A binder at this site had to suit two kinds of chemistry at once: exposed nonpolar side chains that are favorable to bury, and charged groups that are costly to take out of water without a partner. The target was an SGNH/GDSL hydrolase family protein from an unclassified Pseudoalteromonas. All structures and binding outcomes here came from prediction, with nothing measured.

Target sequence: MNISLIGDSIRMHSQDYTVENLPIDWFVNFPLENCESSNKIVTHISKWLCEPCDIIHINCGLHDIRFNQGASQKVSSITQYQANLKIIFDYLSRLNCKVIWATSTPFNENVHNQHKESKRYLADVIEYNQVSCKLAREYDFTINDLYEQLTDIGYDNLLLDDGLHFNKSGNALIGQLVSESIWACSRYK

Starting minibinder, 88 residues: MAYTPQEIVKIYFRLALKYEREEAPDDEPFAQAYYMKKYKAAFMADIEENGIENVEEIEEIYEKLLQEKIEQYEEYEEALEEDEDYWD

Initially, the binder's first helix lay along the target from Asp16 to Trp26, and the following loop met target Asn167 to Ser169. Binder Phe13, Gln32 and Lys69 converged on target Asp16, while the acidic tail reached target Arg66, Lys116 and Arg120.

The first candidate, Lys69→Ile + Gln72→Glu, had much lower predicted affinity than the start. In the binder's third helix, Lys69 had formed a salt bridge with target Asp16, and Gln72 had rested against target Leu32. No reliable pose emerged, but removing a positive charge and adding a negative one near an aspartate plausibly hurt.

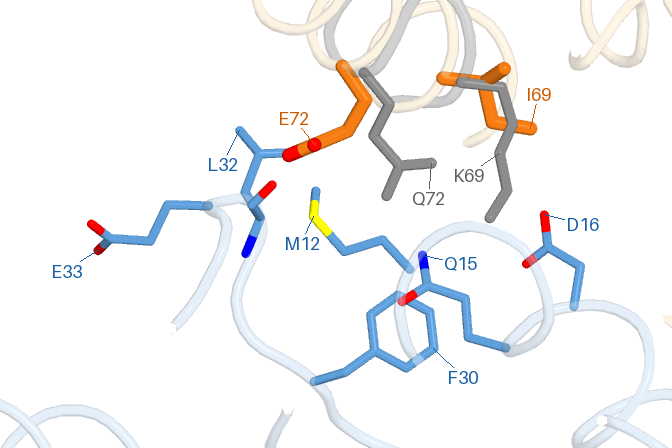
Lys69→Ile + Gln72→Glu overlaid on the earlier pose near target Asp16 and Leu32, with old side chains gray, new ones orange and target residues blue. The close-ups each come from a single predicted structure, whose polar contacts are dashed; the discussion ignores those that don't recur across predictions.

Lys69→His + Glu84→Gln also lowered predicted affinity sharply, leaving the binding mode uncertain. Histidine is shorter than lysine and mostly neutral, so it was probably a poor partner for target Asp16. In the tail, Glu84 had bonded to target Lys116 through its backbone, which glutamine could in principle also do.

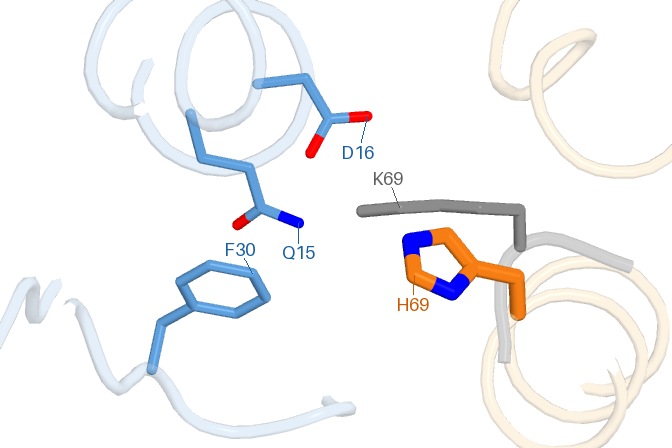
Lys69→His beside target Gln15, Asp16 and Phe30.

With Phe30→Met + Lys69→His, predicted affinity was lower. The binder gave up a loop aromatic that had touched target His13, along with the lysine, and again could not be placed reliably. Losing Lys69 was the common thread, although it was not tested alone.

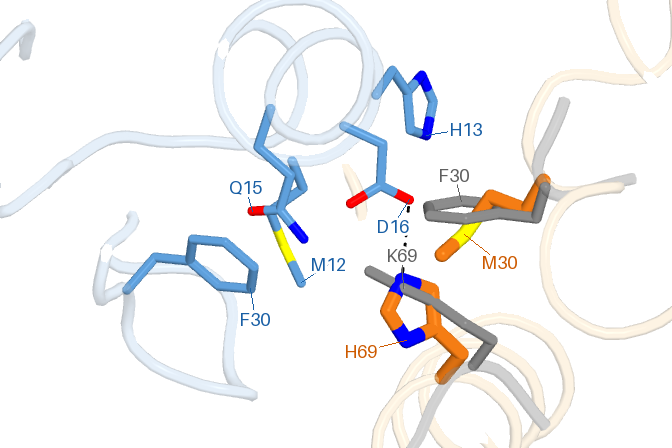
Phe30→Met + Lys69→His near target Met12, His13 and Asp16.

Arg21→Trp + Gln72→Leu left predicted affinity about unchanged. In the first helix, Trp21 kept the backbone hydrogen bond to target Lys168 and traded contact with target Tyr17 for Lys168, Ser169 and Ala172. Leu72 only grazed the target, so gains and losses may have cancelled.

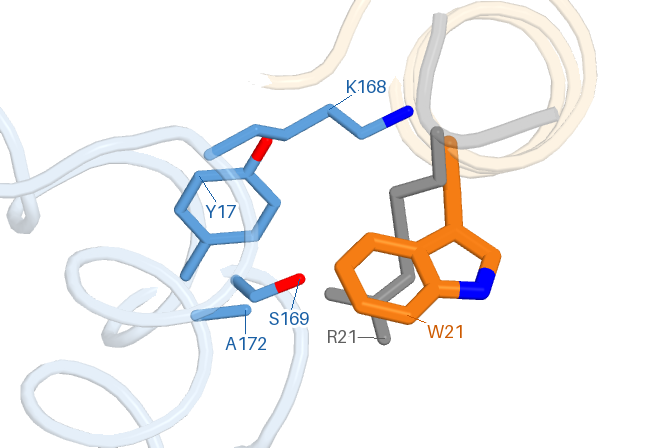
Arg21→Trp among target Tyr17, Lys168, Ser169 and Ala172.

Tyr86→Leu raised predicted affinity and became the running best. This tail position lost its backbone hydrogen bond to target Asn34, and the leucine made little contact. Its neighbor Trp87, however, gained packing against target Ser9 and His13 and a hydrogen bond to His13. The smaller residue may have let the tryptophan settle better.

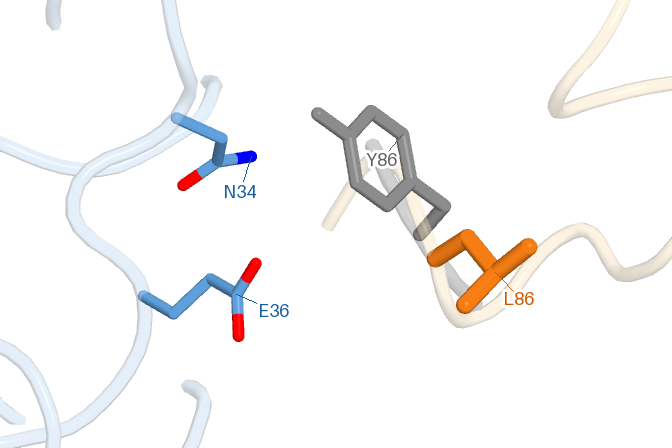
Tyr86→Leu near target Asn34 and Glu36.

For Asp26→Ser + Lys69→Leu, predicted affinity fell far below the running best, and no dependable pose remained. Binder Asp26 had hydrogen-bonded from its loop to target Asn167 and Ser169, and leucine could not replace the salt bridge to target Asp16. Either change could have contributed.

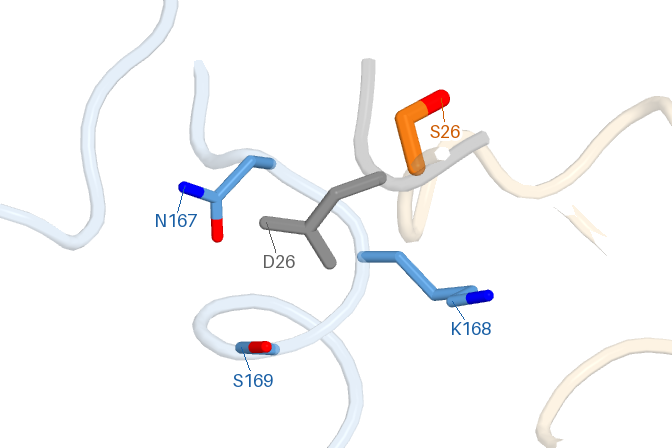
Asp26→Ser overlaid on the earlier pose beside target Asn167, Lys168 and Ser169.

Arg21→Trp + Trp87→Ser gave lower predicted affinity, with a shifted pose. Trp21 made the same contacts as in its earlier appearance, here at the cost of a salt bridge to target Glu20. Ser87 held nothing steadily, whereas the large indole had covered target Ser9, Met12 and His13, making its loss the likelier cause.

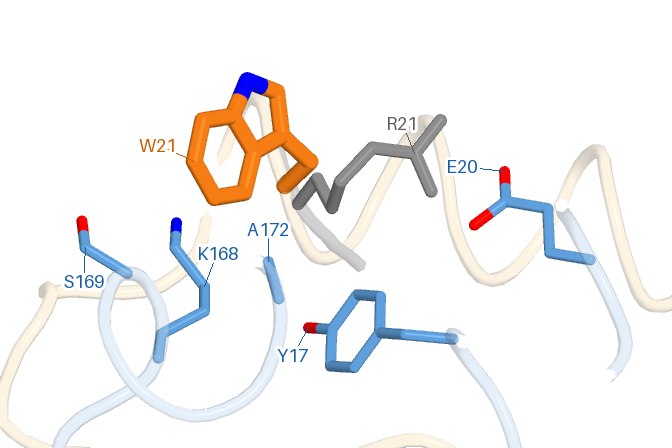
Arg21→Trp with target Tyr17, Glu20, Lys168 and Ala172.

Predicted affinity was higher with Arg14→Val + Gln72→Phe, and both were carried forward. In the first helix, Val14 gave up arginine's hydrogen bonds to the target backbone but still leaned on target Glu20. Phe72 lay against target Met12 and Leu32, where glutamine had made only glancing contact. An aromatic ring suits such nonpolar partners, though neither substitution could be credited separately.

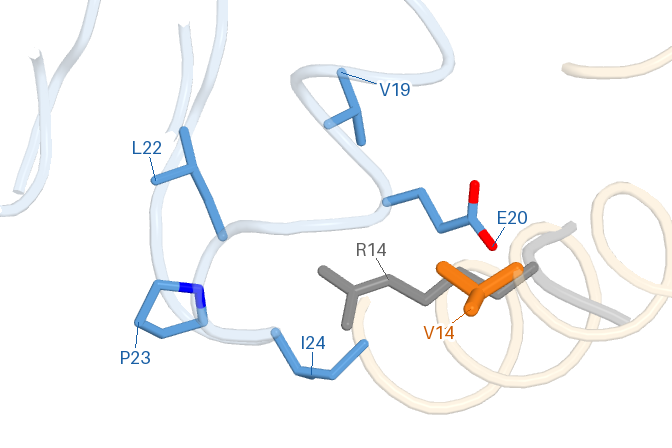
Arg14→Val beside target Val19, Glu20, Leu22 and Ile24.

Arg21→Glu made no appreciable difference to predicted affinity. A salt bridge with target Glu20 became a like-charge encounter, yet the packing against target Tyr17 and backbone bond to Lys168 survived. Charge apparently mattered little here.

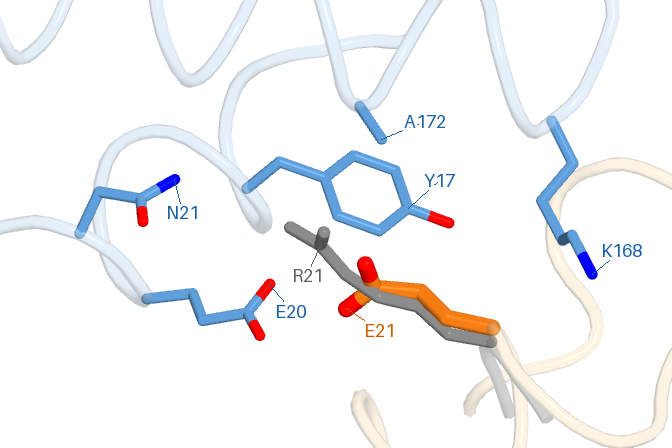
Arg21→Glu near target Tyr17, Glu20 and Lys168.

Asn54→Gly + Glu68→Trp brought predicted affinity down steeply. Neither original residue had a steady target contact, nor did Gly54 in its loop. Trp68 reached from the third helix to target Phe30 and Leu32, while binder Gln32 lost its hydrogen bond to target Asp16. The bulky ring may have disturbed that region, or glycine may have loosened the fold.

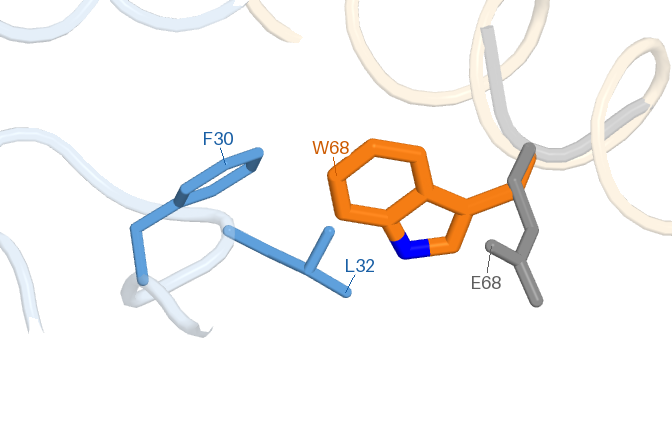
Glu68→Trp beside target Phe30 and Leu32.

Leu17→Ala + Ala24→Leu came out much lower in predicted affinity. Binder Leu17 had packed against target Asp16 and Glu20, which alanine no longer reached, and binder Glu20 lost its hold on target Tyr17 and Lys168. Loop residue 24 kept its backbone bond to Lys168. A gap under the first helix, extra bulk in the loop, or both could explain this.

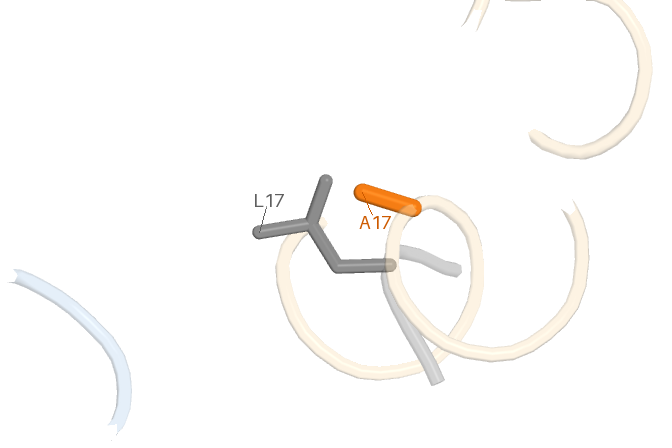
Leu17→Ala with the old binder overlaid on the new pose and no target residue close enough to draw.

After Gln32→Glu + Leu86→Phe, predicted affinity was far lower. In the second helix, an amide that had hydrogen-bonded to target Asp16 became a carboxylate beside it, suggesting repulsion. Phe86 merely brushed the target, where leucine had lacked steady contact, and binder Glu20 and Arg21 lost their backbone bonds to target Lys168.

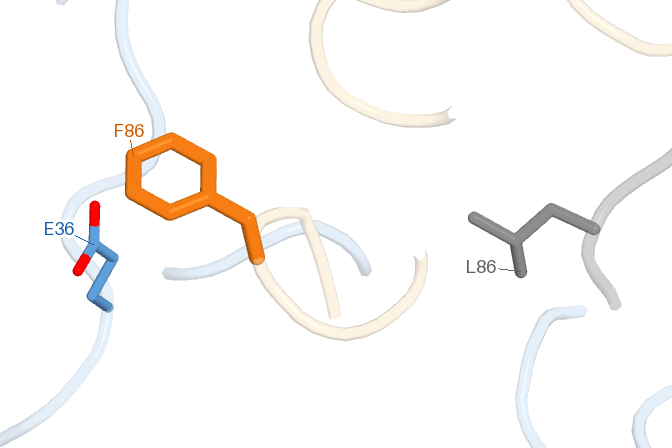
Leu86→Phe near target Glu36, with the old binder overlaid on the new pose.

Pro29→Asn + Asp88→Asn caused a large drop in predicted affinity. Direct contacts explained little: loop residue 29 was marginal before and after, Asp88 had no steady contact in this model of the running best, and Asn88 just skimmed target Glu36. Hydrogen bonds from the first helix to target Tyr17 and Lys168 disappeared, perhaps because proline had stiffened the adjoining loop.

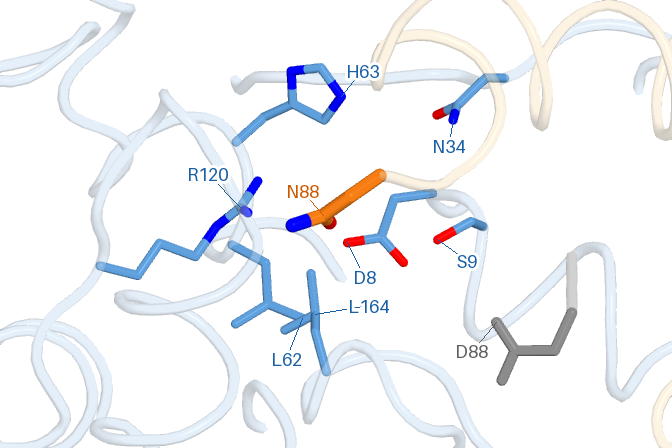
Asp88→Asn near target Ser9, His63 and Arg120, with the old binder overlaid on the new pose.

Predicted affinity held roughly level with Tyr3→Phe + Leu86→Ile. Near the binder's N-terminus, Phe3 loosened the contact with target Ile24. Unlike leucine, Ile86 touched target Glu36 and made a backbone bond to Asn34, but there was no net benefit and the pair was not kept.

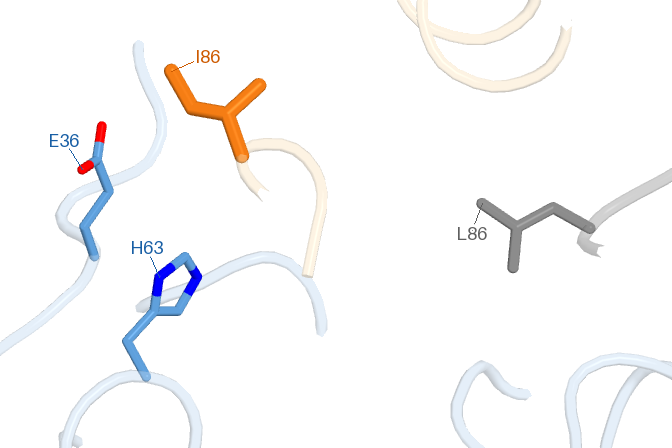
Leu86→Ile near target Glu36 and His63, with the old binder overlaid on the new pose.

Phe13→His lowered predicted affinity greatly. Both rings sat against target Asp16, but with histidine in the first helix, binder Gln32 lost its hydrogen bond to that aspartate and binder Phe30 left target Met12. The smaller, more polar ring seemed to support the surrounding contacts less well.

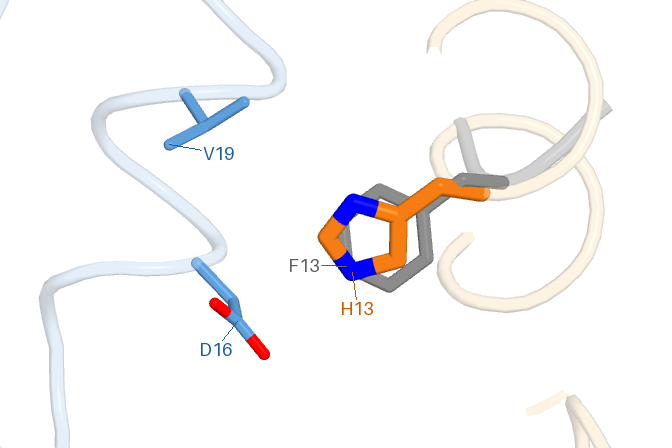
Phe13→His beside target Asp16 and Val19.

Leu17→Val + Ala24→Gly yielded higher predicted affinity and became the running best. Val17 packed against target Tyr17 and Glu20 in place of leucine's Asp16 and Glu20, and Gly24 retained the backbone bond to target Lys168. Binder Gln6, Phe13 and Gln32 gained packing with target Phe27, Val19 and Asp16, respectively, although binder Asp26 lost some hydrogen bonding. Modest trimming may have reseated the helix, but the two effects were not separated.

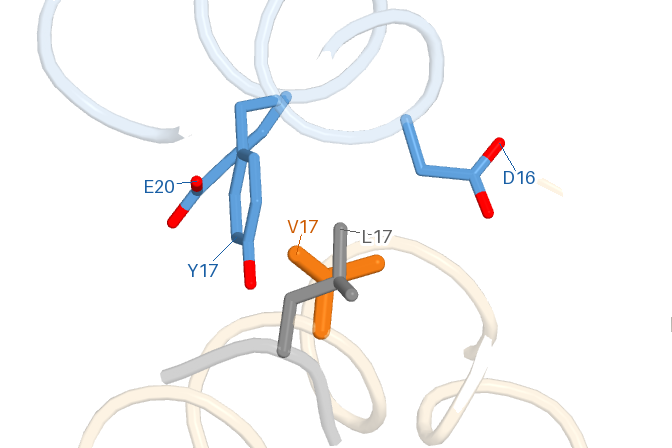
Leu17→Val among target Asp16, Tyr17 and Glu20.

With Phe13→Leu + Glu71→Val, predicted affinity went down. Phenylalanine had covered target Asp16 and Val19, whereas leucine scarcely reached Val19. Position 71 in the third helix lost only a faint contact with target Leu32, so the missing ring was the more probable cause.

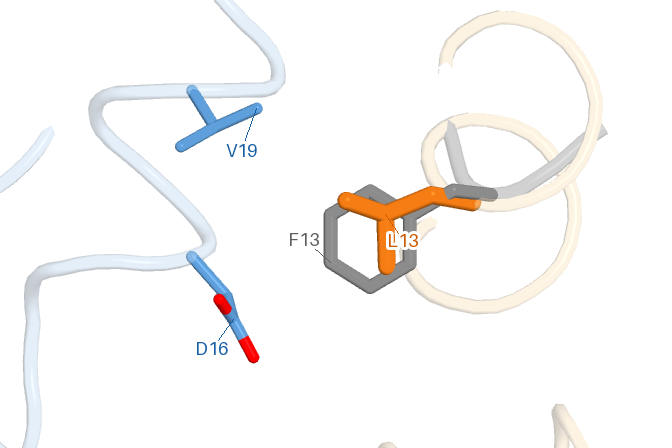
Phe13→Leu near target Asp16 and Val19.

Asp85→Glu produced essentially the same predicted affinity and was not retained. The longer tail residue kept the salt bridge to target Lys116 and hydrogen bonds to Arg66 and Ser118, adding contact with Lys116 and a bond to the Glu117 backbone. Either acid appeared adequate.

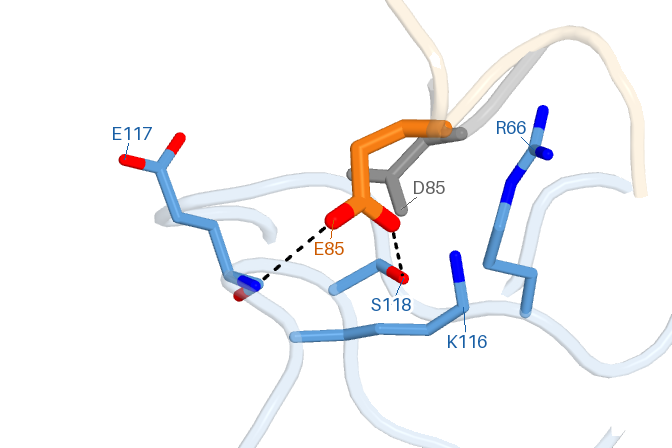
Asp85→Glu among target Arg66, Lys116, Glu117 and Ser118.

The best design overall carried Arg14→Val + Leu17→Val + Ala24→Gly + Gln72→Phe + Tyr86→Leu. Its predicted affinity was far higher than the start's, and its interface was modelled with confidence.

Final sequence: MAYTPQEIVKIYFVLAVKYEREEGPDDEPFAQAYYMKKYKAAFMADIEENGIENVEEIEEIYEKLLQEKIEFYEEYEEALEEDEDLWD

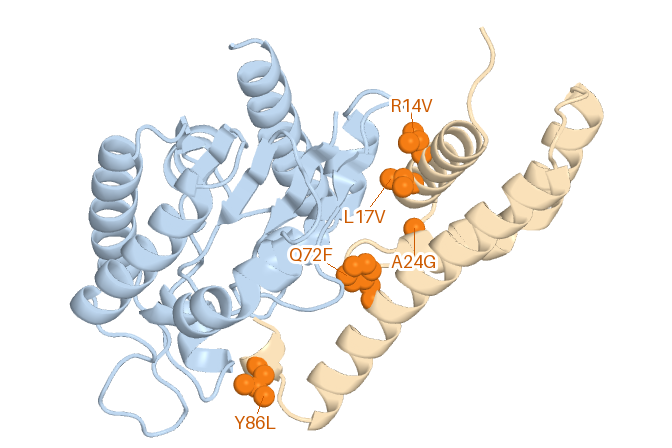
The final complex, with the target pale blue, the binder pale orange and side chains that differ from the start as orange spheres.

Taken together, the predictions favored a binder that surrounded target Asp16 with a lysine at 69, a phenylalanine at 13 and a neutral amide at 32. They favored compact nonpolar residues at binder positions 14 and 17, glycine at 24 beside target Lys168, and an aromatic at 72 against target Met12 and Leu32, although these gains came in pairs. In the tail, the preferred arrangement was an aliphatic residue at 86, tryptophan at 87 against target His13, and acids facing target Arg66, Lys116 and Arg120. Binder position 21 tolerated varied chemistry. The changes to avoid were those that accompanied lower predicted affinity: removing Lys69, placing an acid beside target Asp16, replacing Phe13 or Trp87 and, less certainly, cutting position 17 back to alanine, adding bulk at 68, or replacing Pro29 and Asp88 together.